The target is farnesyl pyrophosphate synthase from Heliothinae.

Target sequence: METLDIVFGKTPIYTDLLRYFNEALYRATLGEHLDCSTAYSKEKDNIHMLHMDHVNAIAINKFAYYTFKLPIFVALLLVKNGKEKASEELINVCMNFGRLAQYQDDYLDAYGNEIVTGKNGRDIQEGKCSWVAATALQHCNDAQRSIFKEYYGNNNPAHVKRIKRLYDELCLPQLFEACERTVYDDIVQQIQDVEHDGVRQFLLEVLNITYKRAN

Starting nanobody binder, numbered sequentially along the chain: QVQLQESGGGLVQAGGSLRLSCAASGSLSRHSLLGWYRQAPGKEREFVATIISKPSIGYADSVKGRFTISRDNAKNTVYLQMNSLKPEDTAVYYCAVIKFTLSSSGGFVDYWGQGTQVTVSS

Here is the predicted structure of the unmutated complex.
Amino acid sequence: METLDIVFGKTPIYTDLLRYFNEALYRATLGEHLDCSTAYSKEKDNIHMLHMDHVNAIAINKFAYYTFKLPIFVALLLVKNGKEKASEELINVCMNFGRLAQYQDDYLDAYGNEIVTGKNGRDIQEGKCSWVAATALQHCNDAQRSIFKEYYGNNNPAHVKRIKRLYDELCLPQLFEACERTVYDDIVQQIQDVEHDGVRQFLLEVLNITYKRAN
Amino acid sequence: QVQLQESGGGLVQAGGSLRLSCAASGSLSRHSLLGWYRQAPGKEREFVATIISKPSIGYADSVKGRFTISRDNAKNTVYLQMNSLKPEDTAVYYCAVIKFTLSSSGGFVDYWGQGTQVTVSS
């Protein structure tokens, strides 16, 4: 009855494991709420929610903690000494991994080949606060913005097609390329500030695998 | 932080050519987009062409095949070669630098030139 608590509840590793898993769960729940609450529909008339601040908040909370911070920090904890401290530099790298991966997922939802991705993208129909949508709106003129407000966030195939054409008119592929390359270079620089050569080399490997997803 | 100076505008007959130049100075990131936009009288500003520091190029459909964007990295200068000009191309042409930043509020920041007038007479 108390054997599990005696063995695990008193060890520093068990407490840290629980903390990391609980943090990832809390952040993922918050990220899902942000994802839902920022989604656009004509009925909500909430086009202002499609902004990079919200894209970044969703990427960090929904994705970065669960996909990058949790597994990396658990691995560091299990390398035995428990002395490997969460550093601000390592946390920042994990958060920016999550942003890069989310920007890529958002781009591939709109531009990815279904055969390669295994999925038809639905972010346009669902009115998602995606990197593509927020970036497009930032660069729209008034006429283009009116088109976006009318056609985004509904299931009509002609509306989805018109939004995809608007993305091409705004040169979204070139904007994504500039964003992805900049984020990659910035993360490479941030990794240099992380302690321990072995950790830096591992982080560079993770970065290159992530980068190749859209390249 | 980024300063942009356009040149090369003027008056030209339909079917003619012009070459616009834009000199960029200040703090450029190596992956910034350099591009051209235009605004005709009584119309909204619209995209024309863009180029990234590593060659990736985009054009508006209305100018494909007639306009060519290029970049001289040594001079930090972007060019727009405009051929087969039409009266519909009459506008003020703006140079832009579009820069992504990864800061906490991370996103695109746009820098604009003052514009150069292009007038195409029929």

All structures and binding effects described here are computed predictions; none has been measured.

## Mutant 1

What do S56->G and F108->N do, given that binder S56 hydrogen-bonds to target E177 and binder F108 grazes target Q138?

They are predicted to weaken binding, so the starting design remains the running best. N108 hydrogen-bonds to Q138, but G56 loses the E177 bond and only brushes target Q174. The new bond may not repay the loss of a hydroxyl and an aromatic ring.

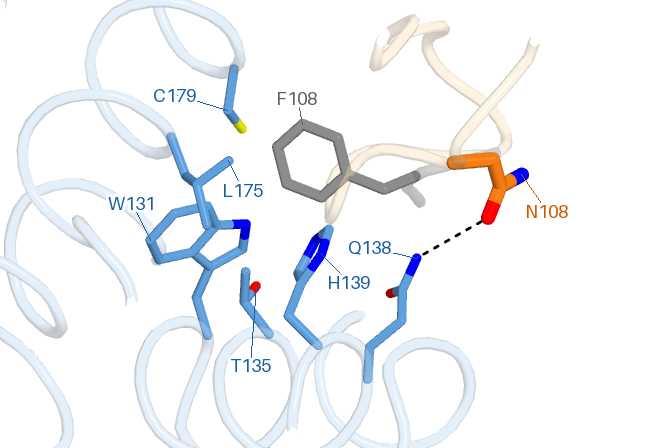
F108->N near target W131, Q138 and L175, with the old side chain gray, the new one orange and target residues blue. Dashes in these pictures mark polar contacts in a single prediction; some don't hold up in repeat predictions, and the text doesn't count them.

## Mutant 2

Binder I57 lightly touches target Q174, and binder G107 has no lasting contact. What follows from I57->T and G107->L?

The pair is expected to reduce affinity sharply and is dropped. No reliable binding pose emerges, so contacts cannot explain the result, though the CDR3 loop may need glycine's small size or flexibility.

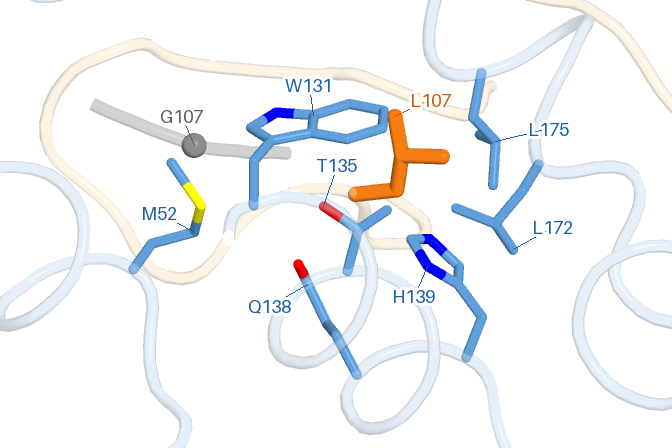
G107->L, overlaid on the earlier pose, near target M52, W131 and Q138.

## Mutant 3

How does the binder fare with F108->W and D110->H, when F108 only skims target Q138 and D110 has no steady partner?

These mutations are predicted to stabilize the complex, and both enter the running best. W108 packs against target W131, T135, Q138, H139, L175 and C179 and hydrogen-bonds to T135. H110 rests against target H139 and hydrogen-bonds to it. The larger indole probably fills a partly hydrophobic pocket while offering a polar NH, though either mutation could contribute.

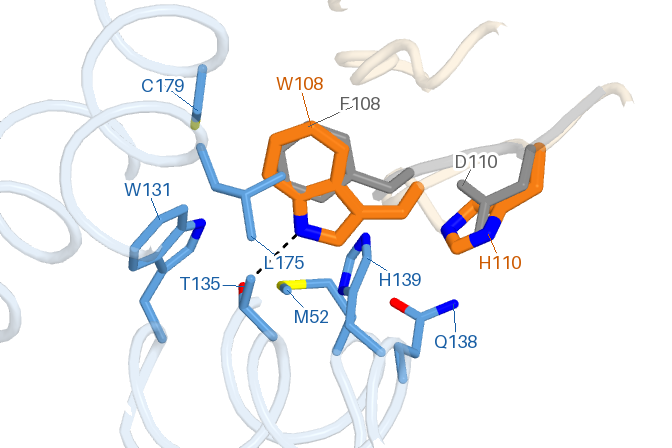
F108->W and D110->H with target W131, T135, Q138 and H139.

## Mutant 4

Binder R30 forms a salt bridge with target D185, and binder I52 lies against target Q174, E177 and A178. What comes of R30->K and I52->L?

Together they are expected to enhance affinity, making this the running best. K30 keeps the salt bridge, L52 packs against E177 and A178, and binder H31 gains contact with target T182. CDR1 and CDR2 may settle more comfortably, but such similar contacts offer no clear explanation.

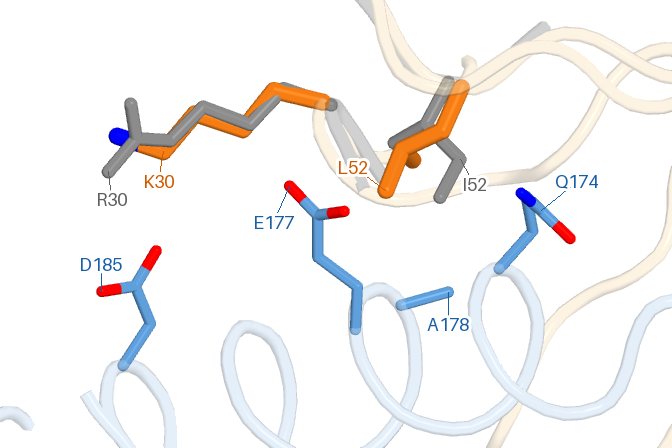
R30->K and I52->L with target Q174, E177, A178 and D185.

## Mutant 5

Binder F100 sits among target M52, Y103, C179 and V183. Binder L102 touches target N96, R99, V183 and D186, with a backbone hydrogen bond to R99. What about F100->H and L102->R?

A large destabilization of the complex is predicted, and neither is kept. The pose shifts: H100 touches target C179 and T182, R102 finds no stable partner, and binder W108 loses part of its hold. These sites probably prefer hydrophobic side chains, and target R99 may repel the new arginine.

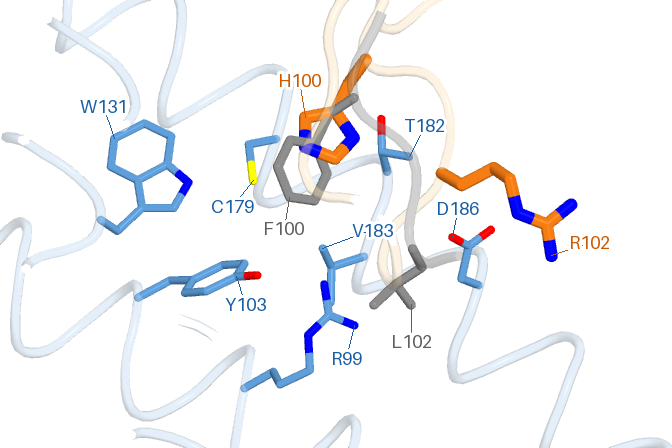
F100->H and L102->R with target R99, Y103, C179 and V183.

## Mutant 6

Binder H31 packs against target R181 and T182 and hydrogen-bonds to D185, while binder S105 brushes target D53 and N56. What do H31->N and S105->P do?

Predicted affinity is about the same, so the running best stands. N31 preserves histidine's contacts and adds a hydrogen bond to the R181 backbone, suggesting that an amide can do the same job. P105 only grazes D53.

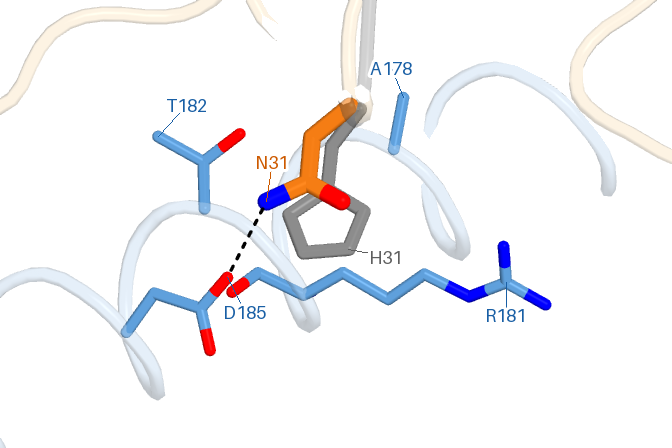
H31->N with target A178, R181, T182 and D185.

## Mutant 7

What if H31->N, at that same patch, comes with G106->E, replacing a binder glycine that skims target M52, N56 and R99?

Binding is expected to stay much as it is, and neither mutation is adopted. N31 again preserves the contacts. E106 hydrogen-bonds to target H51 and, through its backbone, Q138. The backbone bond from binder S103 to target R99 disappears, perhaps offsetting these gains.

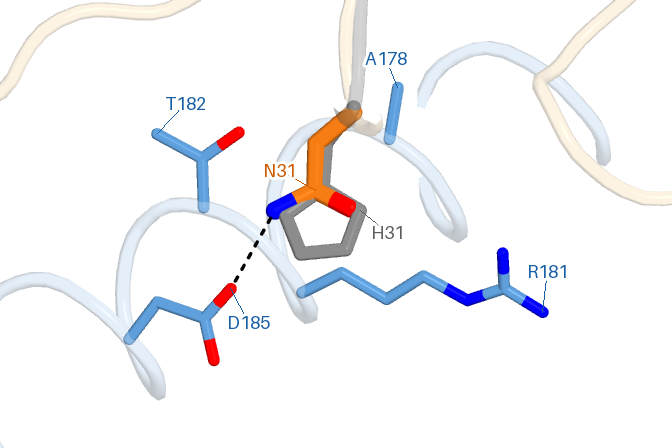
H31->N beside target R181, T182 and D185.

## Mutant 8

Binder L33 rests on target Q174, L175 and A178, while binder G106 makes only glancing contacts. How do L33->V and G106->I fare?

The complex is predicted to be about as stable, leaving the running best unchanged. V33 retains only Q174, I106 makes a backbone hydrogen bond to target Q138, and binder T50 gains hydrogen bonding to Q174. These adjustments may compensate for valine's shorter reach.

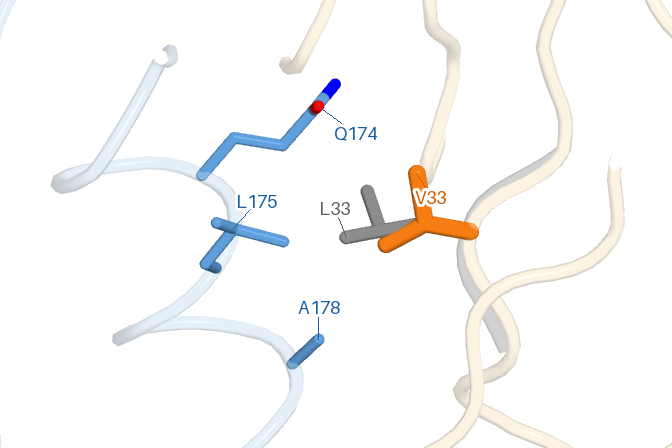
L33->V with target Q174, L175 and A178.

## Mutant 9

Binder G58 grazes target C171 and Q174, and binder S105 grazes target D53 and N56. What happens with G58->K and S105->P?

This pair is predicted to weaken binding and is set aside. K58 packs against C171 and Q174, while P105 meets target M52 and Y103 and makes a backbone hydrogen bond to W131. However, binder H31, L33 and T50 each lose packing. Since S105->P is tolerated in mutant 6, the lysine, or the combination, may disturb the existing fit.

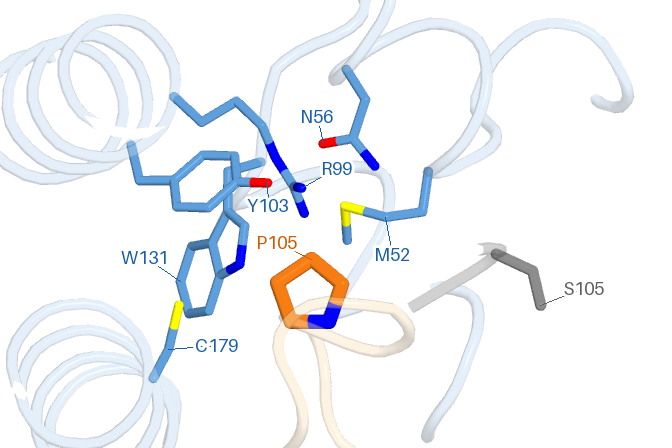
S105->P near target M52, Y103 and W131, with the old binder overlaid on the new pose.

## Mutant 10

What do I98->F and F100->Y change, given that binder I98 brushes target H139 and L175, and binder F100 contacts target M52, Y103, C179 and V183?

Little change in affinity is expected, and neither is carried forward. F98 packs against H139. Y100 loses M52 but keeps the other contacts and hydrogen-bonds to Y103, so retaining the six-membered ring probably preserves the fit.

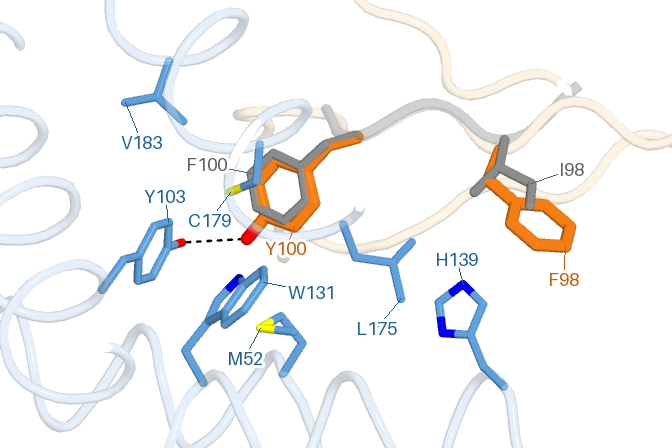
I98->F and F100->Y with target Y103, H139, C179 and V183.

## Mutant 11

How does H31->N, at target R181, T182 and D185, combine with I98->F, where isoleucine lightly touches target H139 and L175?

Predicted binding is essentially level with the running best, which stays. N31 keeps its partners and bonds to the R181 backbone, F98 meets H139, and binder L33 loses target A178. Both mutations appear tolerated without a net benefit.

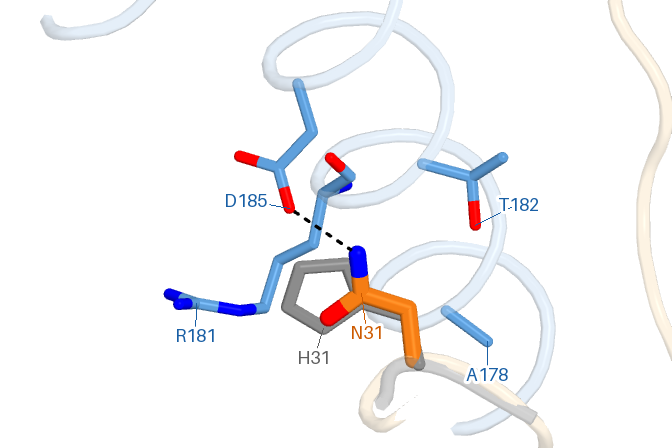
H31->N near target A178, R181, T182 and D185.

## Mutant 12

Binder S53 just reaches target E177, and binder G106 skims target M52, N56 and R99. What results from S53->D and G106->E?

The modelled complex is similarly stable, and neither is retained. Binder D53 forms a salt bridge with target R181, and E106 again bonds to target H51 and Q138. Binder H31 loses target T182, and binder S103 its bond to R99. Those losses, or the cost of stripping water from the new charges, may cancel the gains.

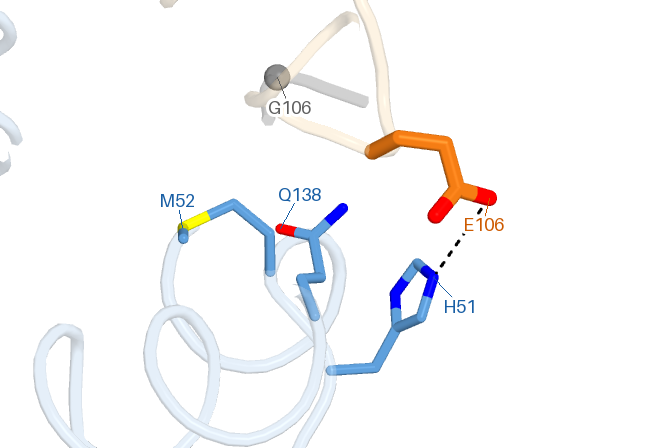
G106->E near target H51, M52 and Q138, with the old binder overlaid on the new pose.

## Mutant 13

What about S53->R and S103->A, where binder S53 grazes target E177 and the backbone of binder S103 bonds to target R99?

They are expected to reduce affinity and are discarded. Neither new residue holds a steady contact. Binder F100 loses target Y103 and V183 while gaining L175, and binder W108 loses target W131. Because neutral mutants also lose the S103 bond, disturbed aromatic packing seems the likelier cause.

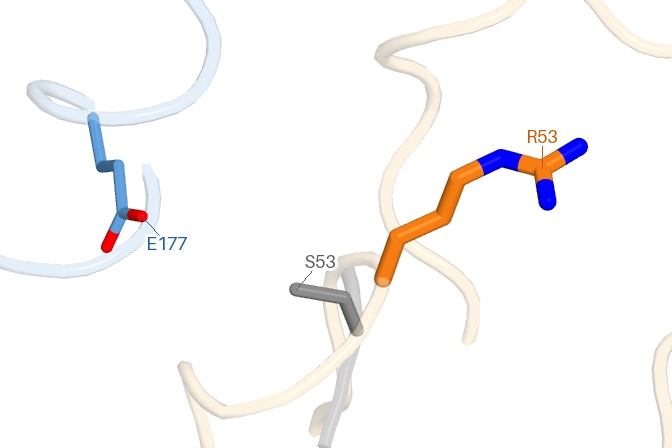
S53->R with target E177.

## Mutant 14

Binder L33 contacts target Q174, L175 and A178, and binder W108 fills the pocket of target W131, T135, Q138, H139, L175 and C179. What do L33->K and W108->Y do?

They are predicted to weaken binding greatly, so the running best holds. There is no dependable pose from which to read contacts. Lysine may put a charge against a nonpolar patch, and tyrosine may fit the pocket less well, but their effects cannot be separated.

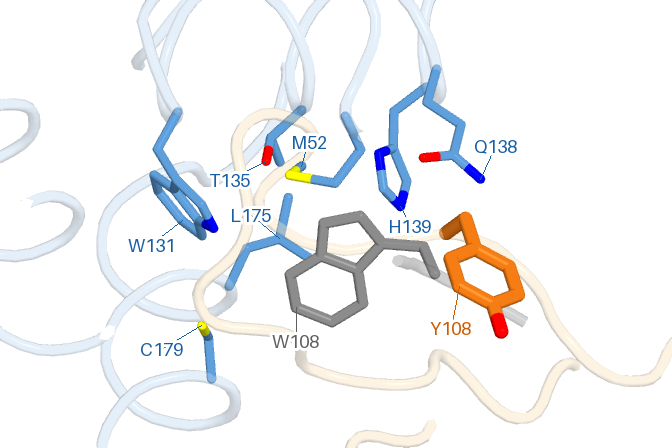
W108->Y, overlaid on the earlier pose, near target W131, T135 and Q138.

## Mutant 15

Binder T101 brushes target R99, while binder W108 hydrogen-bonds to target T135 and Q138 from its pocket. What follows from T101->Y and W108->K?

A steep reduction in affinity is expected, and both are dropped. Y101 only grazes target T182 and D186, K108 scarcely reaches Q138, and binder F100 loses target Y103 and V183. A flexible, charged chain probably cannot replace the indole's broad surface.

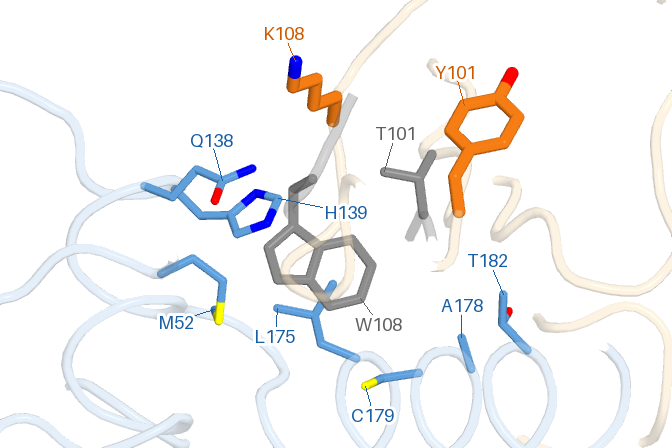
T101->Y and W108->K with target Q138, H139, L175 and T182.

## Mutant 16

How do L33->F and S53->R fare, replacing the leucine against target Q174, L175 and A178 and the serine that skims target E177?

The pair is predicted to destabilize the complex and is not kept. F33 trades A178 for target C171, R53 again has no steady partner, and binder H31 loses target T182. Arginine may be unwelcome near target R181, though it is never tested alone, and phenylalanine's bulk could also matter.

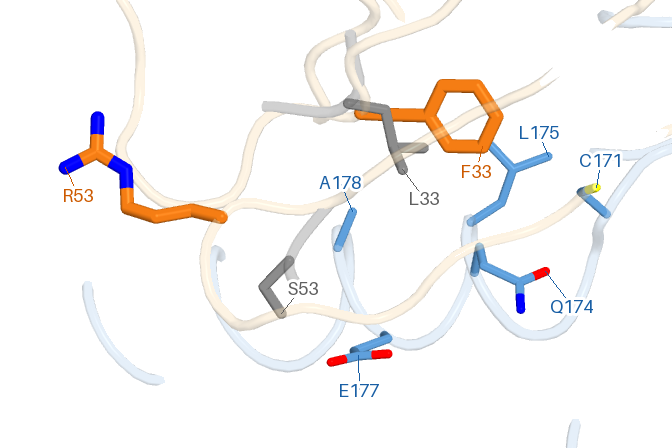
L33->F and S53->R with target C171, Q174, L175 and E177.

## What does this target want from a binder?

The overall best is mutant 4, carrying R30->K, I52->L, F108->W and D110->H: QVQLQESGGGLVQAGGSLRLSCAASGSLSKHSLLGWYRQAPGKEREFVATILSKPSIGYADSVKGRFTISRDNAKNTVYLQMNSLKPEDTAVYYCAVIKFTLSSSGGWVHYWGQGTQVTVSS

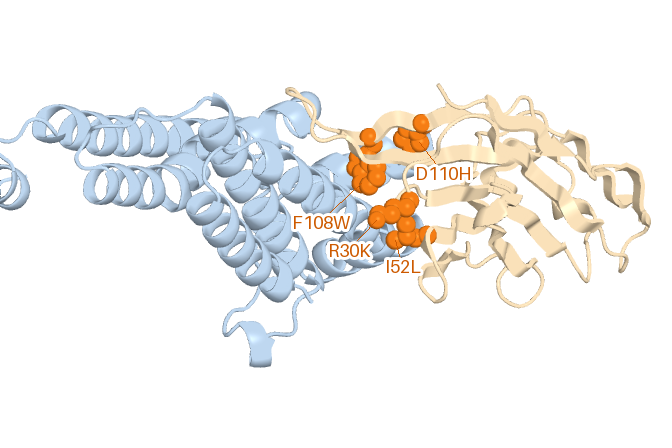
The final complex, with the target pale blue, the binder pale orange and side chains that differ from the start as orange spheres.

The predictions favor a hydrophobic CDR3 core: tryptophan at binder position 108 near target W131 and L175, phenylalanine or tyrosine at 100 near target Y103, and leucine at 102 near target V183. Alongside it, binder H110 pairs with target H139.

Around that core, they favor a positive charge at binder position 30 and histidine or asparagine at 31, both facing target D185. Aliphatic side chains suit binder positions 33 and 52, and serine at 56 bonds to target E177. Framework E44 meets target N141 and D142, while binder F47 and T50 cover target C171.

The predictions disfavor mutants with positive charges at binder positions 33, 53, 58, 102 or 108, or with leucine at 107, although each comes paired with another mutation. New peripheral contacts often bring no predicted gain, so preserving the core packing appears to matter more than adding bonds around it.